Scientist: The target is a DUF222 domain-containing protein from Gordonia polyisoprenivorans: MADVDGGGDASAAADMLGLYAQLHGLLDRIAAASPHVLSDTDLVTVTEEHERATRRMESVSQPALIEVENRGVYRKLGFQNISGFLSRRLRITDTFRRKRRLQALGQFTTPSGTRLSPSAPTLADGVADGVLGPDHVHAVLDVLGKIPVALPAEVHTAAEQTLGRLAREHTPAELGIRPRCRPGRGGGRGPTRYTHHRATPA

The starting minibinder is: SKERIKRILKNLKIEQDRLEKAIEKQVKKKMKKLKKKLNKKAAKEIDRMGKNLKKFFRGFFKRLRKIQEKELKELD

Co-folded model of the target and the binder:
């Protein structure tokens, strides 16, 4: 609700916070487990499931961030906009890219309480399934952005549907506006901590 | 399975060909309408925009088709 203490449902808050506590407990158990004892097949599966879970976490994060934006909660915390909240409270370094994904994938609500479909619903489904990651989303959004806004809405809708389905069968590099002939390199950054702080590649 | 992937790629090829043609048709239609109300210099800029958009999408979908054809070949 507006004020957490003034209008919220305390039972609903306890449930949602309790679920995140259980999630952190599961992460502690995963961190304590040893992949050394896994078969090759199980090891591959674990790495795949990790990537899938990471992608799905973005999908489940959308409603709370949208609520922060809809209520303007960031203003009560001293931020001028959602980007300041993302960068300074949540410490997300790629706030422009994160906000872009929030706008494309999230289900925003009108003032009357009507829930809107995501503006990129095919991409949103792929992220919710854990098949598409942030780089898939940005690659497709970049291509979609090449379609002139003035074209009929049906062209934009068909493009999002087709490209969203294509993305499930391609790497982000293959979908990029400036494609590379053969992927096989990582992020291409220098050594040290630069890459392990990024949200996730595919 | 390999047969499922082949079916998906075949259907996606049909969809992407349809999308490419729809974009080209609507760009051409919109550019023609805009040109009717502009001077000669502005009409040249509109033609250049249309040509660049057509080239971009033709190139994009051609590249994806090549990747898809290679993938299908490797499945066999």
């Amino acid at each position: 609700m507006a004020d957490v203490d003034g209008g919220g449902d305390a039972s609903a808050a306890a449930d949602m916070l309790g679920l995140y506590a259980q999630l952190h407990g599961l992460l502690d158990r995963i961190a304590a487990a040893s992949p050394h004892v896994l078969s090759d097949t199980d090891l591959v599966t674990v790495t795949e499931e990790h990537e899938r879970a990471t992608r799905r976490m973005e999908s489940v994060s959308q409603p709370a961030l949208i609520e922060v934006e809809n209520r303007g909660v960031y203003r009560k915390l001293g931020f001028q906009n959602i980007s300041g909240f993302l960068s300074r409270r949540l410490r997300i370094t790629d706030t422009f890219r994160r906000k872009r994904r929030l706008q494309a994938l999230g289900q925003f609500t009108t003032p009357s309480g009507t829930r809107l479909s995501p503006s990129a619903p095919t991409l949103a489904d792929g992220v919710a399934d854990g098949v598409l990651g942030p780089d898939h989303v940005h690659a497709v959004l970049d291509v979609l952005g090449k379609i002139p806004v003035a074209l009929p809405a049906e062209v934009h809708t068909a493009a999002e549907q087709t490209l969203g389905r294509l993305a499930r069968e391609h790497t982000p590099a293959e979908l990029g506006i400036r494609p590379r002939c053969r992927p096989g390199r990582g992020g291409g950054r220098g050594p040290t901590r630069y890459t392990h702080h990024r949200a996730t590649p595919a | 399975s390999k047969e499922r992937i082949k079916r998906i790629l075949k259907n996606l090829k049909i969809e992407q060909d349809r999308l490419e043609k729809a974009i080209e048709k609507q760009v051409k239609k919109k550019m023609k309408k805009l040109k009717k109300k502009l001077n000669k210099k502005a009409a040249k800029e509109i033609d250049r925009m249309g040509k660049n958009l057509k080239k971009f999408f033709r190139g994009f979908f051609k590249r994806l088709r090549k990747i898809q054809e290679k993938e299908l070949k490797e499945l066999d």

Colleague: All structures and effects here come from comparing computed predictions of the interface, not from measurements.

Scientist: The first trial combines p.Ile8Thr, p.Leu53Asp and p.Phe56Tyr in the binder. What happens?

Colleague: Ile8 rests against the target's Glu169, Leu53 against its Pro148, and Phe56 against its Lys146 and Ile177. The predicted effect is strongly negative, and the binder has no reliable placement. A charged aspartate beside the nonpolar proline could be costly, but this trial cannot separate the mutations.

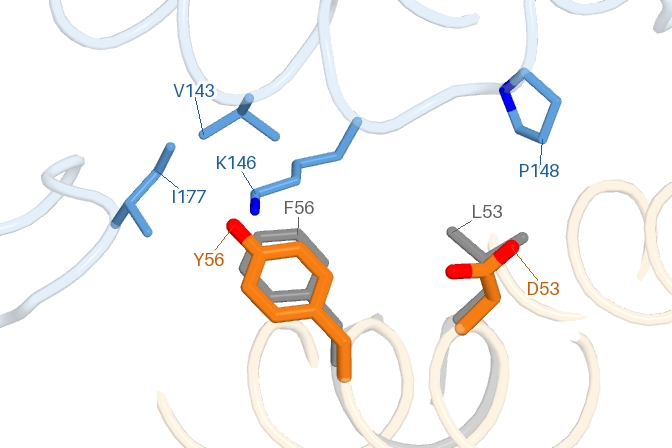
Binder p.Phe56Tyr and p.Leu53Asp are overlaid on the parent's pose, with old side chains gray, new ones orange, and target Val143, Lys146, Pro148 and Ile177 blue. Here and below, any dashes link polar atoms that lie close in one sampled model; the text follows the consensus of the predictions, so the two can differ.

Scientist: The starting design remains the parent, our best so far. What about p.Ile8Glu, p.Leu19Gln and p.Phe57Trp?

Colleague: Ile8 meets target Glu169, Leu19 covers target Ala159 and Thr162, and Phe57 lies against target Lys146 and Ile147. Together they have a large negative predicted effect, leaving the new contacts uncertain. Repulsion between glutamates, lost hydrophobic packing and crowding by tryptophan are all possible causes.

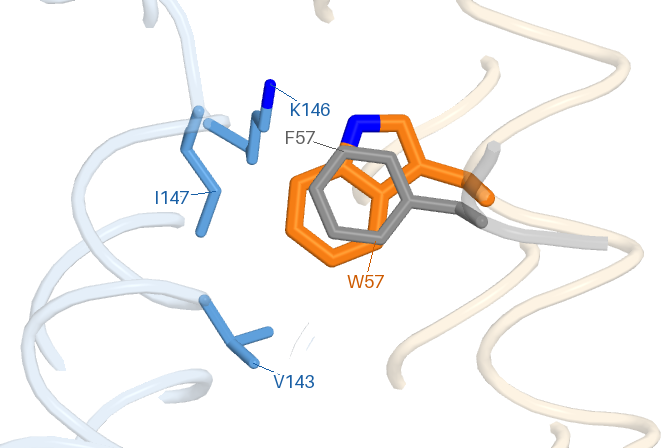
Binder p.Phe57Trp is overlaid on the parent's pose beside target Val143, Lys146 and Ile147.

Scientist: What does p.Leu64Asn do alone?

Colleague: Leu64, on the binder's second helix, leans on target His170. The predicted effect is strongly negative, with no dependable docking. That spot probably needs a nonpolar surface, and asparagine also supports a helix less well than leucine.

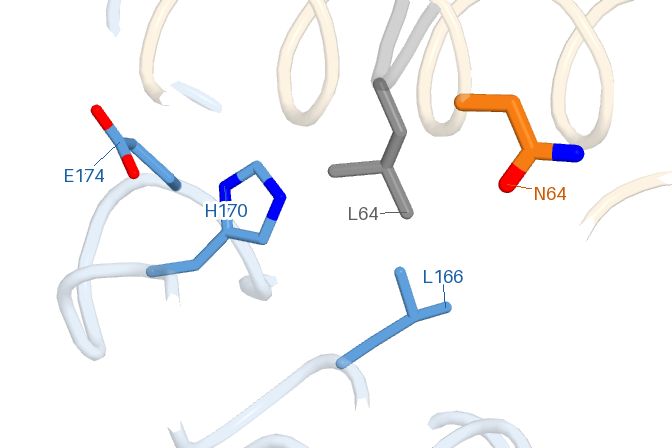
Binder p.Leu64Asn is overlaid on the parent's pose beside target Leu166, His170 and Glu174.

Scientist: And p.Phe56Thr?

Colleague: This removes the ring lying against target Lys146 and Ile177. The predicted effect is very negative, and the binder's position becomes uncertain. Small, polar threonine probably cannot cover both the lysine's hydrocarbon stem and the isoleucine.

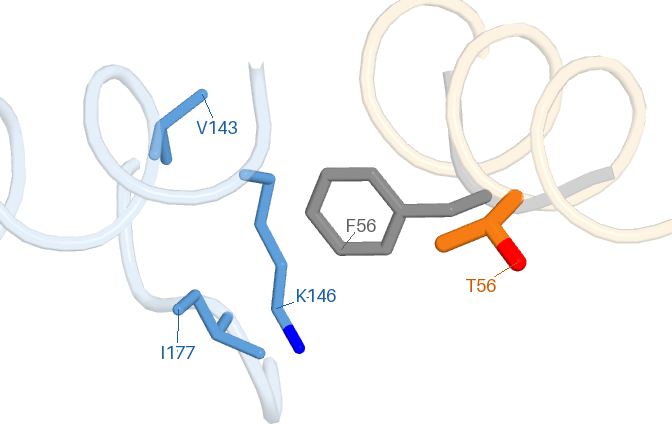
Binder p.Phe56Thr is overlaid on the parent's pose beside target Val143, Lys146 and Ile177.

Scientist: How does p.Leu9Ala fare, on the binder's first helix?

Colleague: Leu9 has no consistent contact with the target. The predicted effect is negative, though less so than in the earlier trials, and no clear docking emerges. The contacts don't explain this; perhaps leucine supports the binder's own fold.

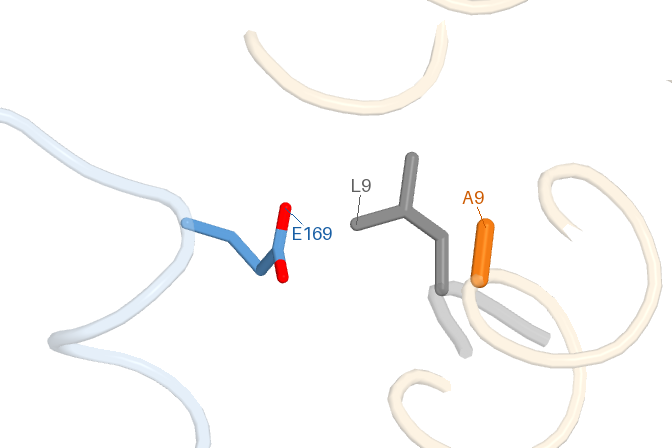
Binder p.Leu9Ala is shown with target Glu169.

Scientist: What happens with p.Phe56Val?

Colleague: Again the ring against target Lys146 and Ile177 is replaced. A large negative effect is predicted, without a trustworthy pose. Since valine is nonpolar, hydrophobicity alone seems insufficient. Like threonine, it is short and branches near the backbone, so both reach and helix stability may suffer.

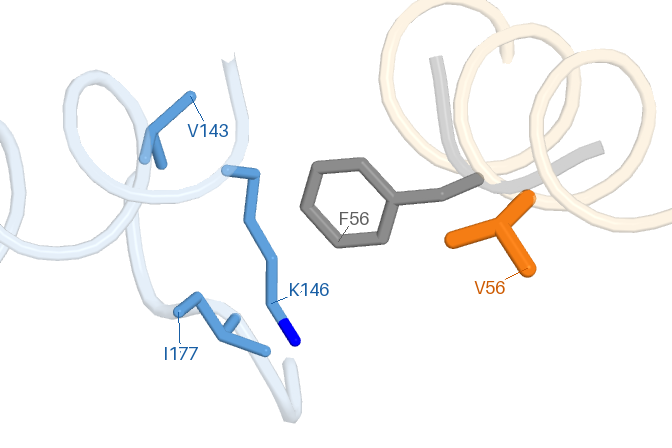
Binder p.Phe56Val is overlaid on the parent's pose beside target Val143, Lys146 and Ile177.

Scientist: How about p.Glu15Gln, p.Leu53Tyr and p.Phe57Tyr together?

Colleague: Glu15 forms a salt bridge with target Arg165, Leu53 touches target Pro148, and Phe57 meets target Lys146 and Ile147. The predicted effect is strongly negative, and the interface is unresolved. Glutamine lacks the charge for that bridge, and the tyrosines bring hydroxyls to largely nonpolar contacts. Any of these could contribute.

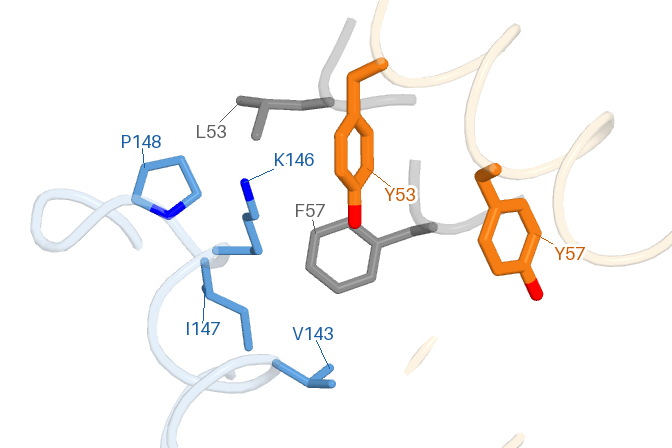
Binder p.Leu53Tyr and p.Phe57Tyr are overlaid on the parent's pose beside target Val143, Lys146, Ile147 and Pro148.

Scientist: What comes of p.Leu19His, p.Phe60Leu and p.Gln68Arg?

Colleague: Leu19 sits on target Ala159 and Thr162, and Phe60 on target Val143, Leu163 and Leu175. Gln68 touches and hydrogen-bonds to target His170. The combination's predicted effect is very negative, with no reliable placement. Altered packing or a lost hydrogen bond might be responsible, but no single mutation can be blamed.

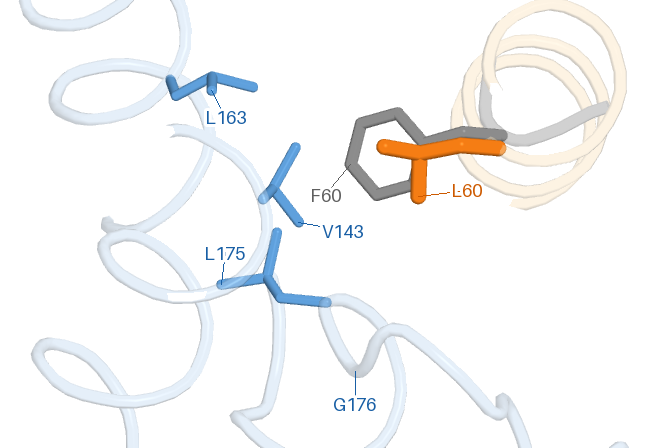
Binder p.Phe60Leu is overlaid on the parent's pose beside target Val143, Leu163, Leu175 and Gly176.

Scientist: And p.Ile5His?

Colleague: Ile5, on the first helix, has no lasting partner on the target. The predicted effect is positive, so this becomes the parent. His5 only grazes target Glu169. A polar side chain may suit that acidic neighbor, although so faint a contact explains little.

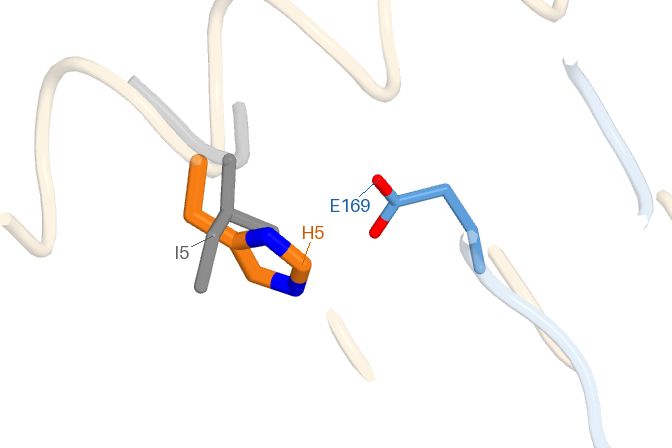
Binder p.Ile5His is shown with target Glu169.

Scientist: With His5 carried forward, what does p.Ile23Trp do?

Colleague: Ile23, also on the first helix, nestles against target Ile147. The predicted effect is strongly negative, and the docking becomes uncertain. Tryptophan's broad rings probably fit poorly in a space that suits isoleucine's shape.

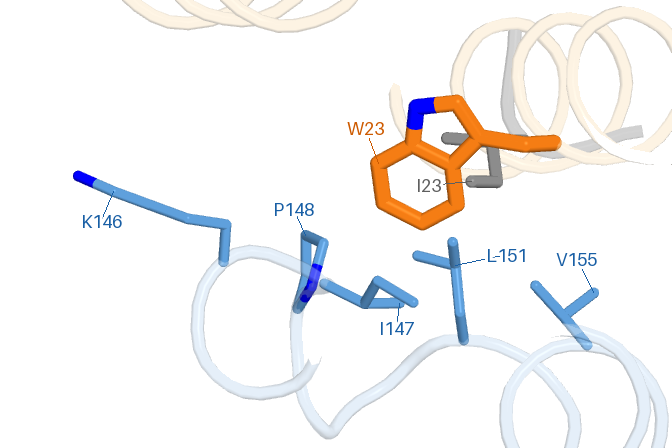
Binder p.Ile23Trp is overlaid on the parent's pose beside target Lys146, Ile147, Pro148, Leu151 and Val155.

Scientist: What about p.Phe56Tyr, p.Arg63Lys and p.Glu71Lys?

Colleague: Phe56 contacts target Lys146 and Ile177, Arg63 hydrogen-bonds to the backbone of target Glu174 and Gly176, and Glu71 has no regular target partner. A positive effect is predicted, and all three enter the parent.

Tyr56 keeps the Lys146 contact but not Ile177, while Lys63 just brushes target Ala173 and Glu174. Lys71 makes a salt bridge with Glu174 and a hydrogen bond to the backbone of target Glu169, which binder Ile8 no longer lies against. Reversing the charge near these acidic residues plausibly helps, but its contribution isn't isolated.

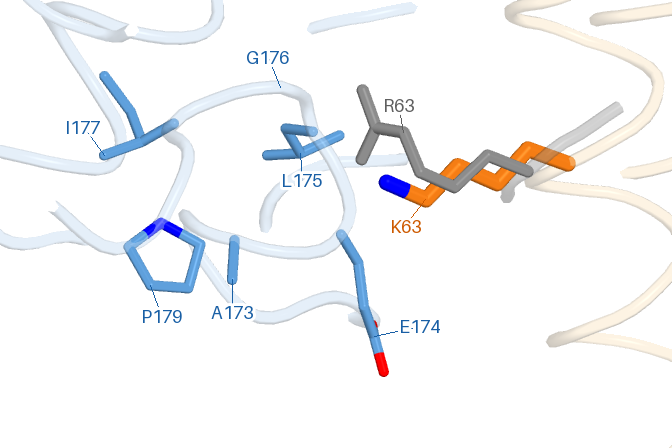
Binder p.Arg63Lys is shown with target Ala173, Glu174, Leu175, Gly176, Ile177 and Pro179.

Scientist: How does that parent respond to p.Phe61Leu?

Colleague: Phe61 makes only glancing contact with target Leu163 and Leu166. The predicted effect is large and negative, with no dependable pose. Such light contacts don't account for it, though the ring might brace the binder's helices.

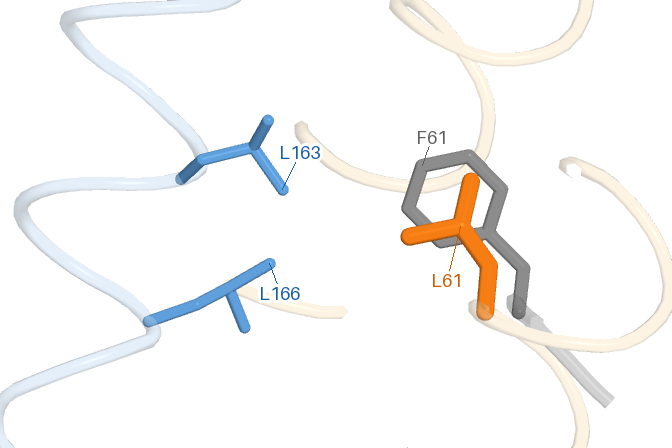
Binder p.Phe61Leu is overlaid on the parent's pose beside target Leu163 and Leu166.

Scientist: And p.Tyr56Phe, which restores the starting residue?

Colleague: Tyr56 rests on target Lys146. The predicted effect is positive, and the mutation is kept. Phe56 reaches target Ile177 again as well as Lys146, and binder Lys63 gains a hydrogen bond to the backbone of target Glu174. This patch seems to prefer a ring without a hydroxyl, suggesting that the earlier combination improved despite its tyrosine.

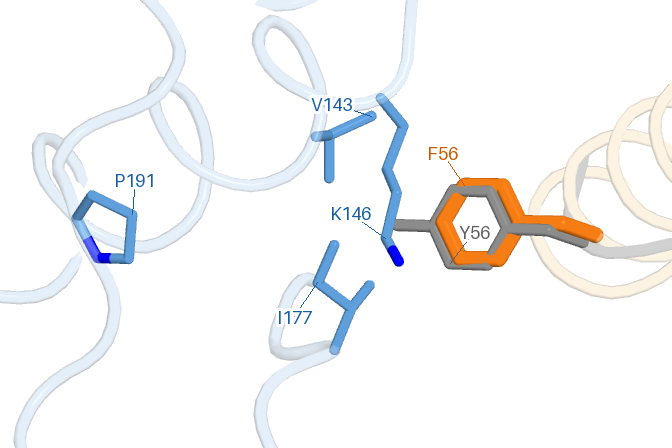
Binder p.Tyr56Phe is shown with target Val143, Lys146, Ile177 and Pro191.

Scientist: What does p.Phe60Leu do by itself?

Colleague: In this parent, Phe60 sits among target Val143, Leu163, Leu175 and Ile177. The effect is predicted to be positive, giving a new parent. Leu60 only skims the first three, and the binder shifts.

Binder Arg4 gains a salt bridge with target Glu169, and binder Glu15 meets target Leu166, although binder Arg18 approaches the like-charged target Arg165. Binder His5 loses a hydrogen bond it had by now formed with Glu169, while binder Leu9 and Leu12 lose their packing against Glu169 and Arg165, respectively. The smaller side chain may let the helices settle better overall. The earlier combination containing it probably suffered from its other mutations, though the parent also differed.

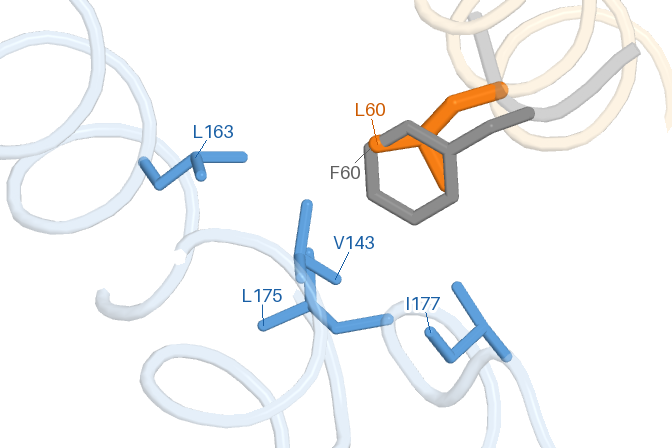
Binder p.Phe60Leu is shown with target Val143, Leu163, Leu175 and Ile177.

Scientist: With Leu60 in place, what about p.Ile23Leu?

Colleague: Ile23 now lightly brushes target Val155. The predicted effect is strongly negative. Leu23 presses against target Ile147 and Val155, and binder Phe57 also gains Ile147. However, the binder loses Arg4's salt bridge to target Glu169, Glu15's hydrogen bond to target Thr162, and Leu64's contact with target Leu175. Different branching apparently adds local packing at the expense of distant contacts. Taken with the tryptophan trial, this suggests that shape matters here.

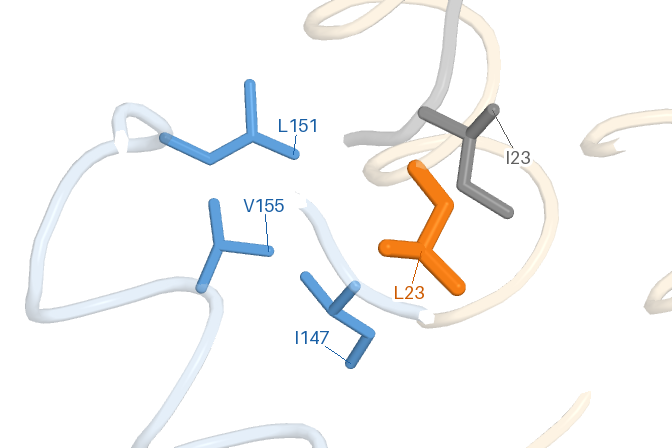
Binder p.Ile23Leu is shown with the parent overlaid on the new pose, beside target Ile147, Leu151 and Val155.

Scientist: What happens with p.Phe56Asp, p.Phe61Met and p.Leu64Ala?

Colleague: Phe56 covers target Val143, Lys146 and Ile177, Phe61 meets target Leu166, and Leu64 touches target His170, Glu174 and Leu175. A strongly negative effect is predicted, and the binder cannot be placed reliably. Losing so much hydrophobic surface is a likely cause, though each mutation's share is unknown.

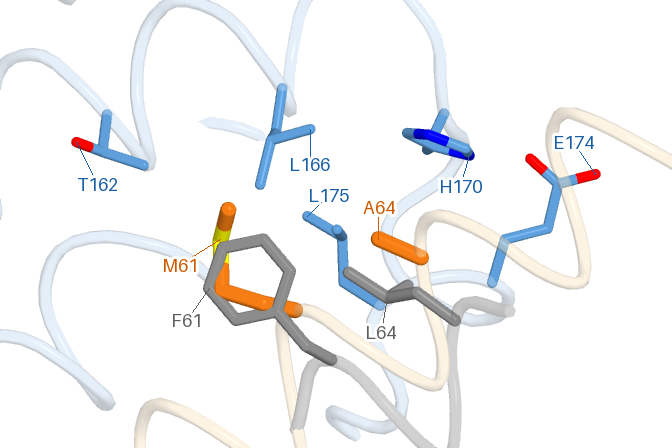
Binder p.Leu64Ala and p.Phe61Met are shown with target Thr162, Leu166, His170, Glu174 and Leu175.

Scientist: Which design is best overall?

Colleague: It carries p.Ile5His, p.Phe60Leu, p.Arg63Lys and p.Glu71Lys. Relative to the start, the predicted effect is strongly positive, and the interface is modelled with confidence. Its sequence is: SKERHKRILKNLKIEQDRLEKAIEKQVKKKMKKLKKKLNKKAAKEIDRMGKNLKKFFRGLFKKLRKIQEKKLKELD

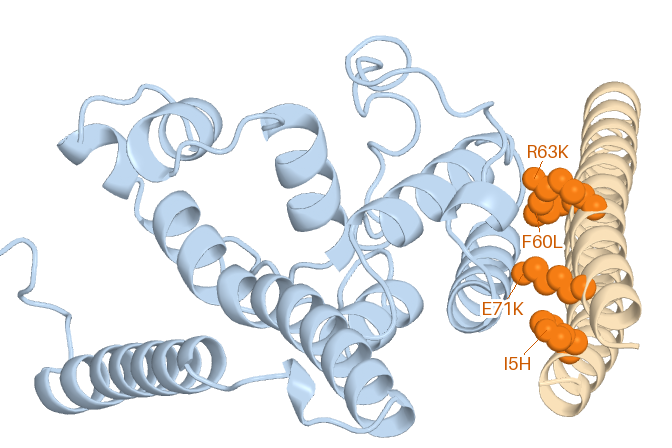
The whole final complex shows the target in pale blue and the binder in pale orange, with side chains that differ from the start as orange spheres.

Scientist: So what does this target want from a binder?

Colleague: The predictions favor a hydrophobic face on the second helix: Phe56 against target Val143, Lys146 and Ile177, Phe61 against target Leu166, and Leu64 against target His170 and Leu175. Binder Ile46, Met49, Leu53 and Phe57 extend that face over Val143 and the target's loop from Ile147 to Leu151, although none is varied alone. Fit appears to matter more than bulk, with leucine preferred at binder position 60 in the later parent, and isoleucine at 23.

Around this core, they favor complementary polar groups: binder Arg4 and Lys71 opposite target Glu169 and Glu174, binder Glu15 opposite target Arg165, and binder Lys63 reaching the target's backbone at Glu174 and Gly176.

In the binder, they disfavor short side chains or an added hydroxyl at 56, asparagine at 64, leucine at 61, and leucine or tryptophan at 23. They also argue against trimming a residue such as Leu9 merely because it shows no consistent target contact.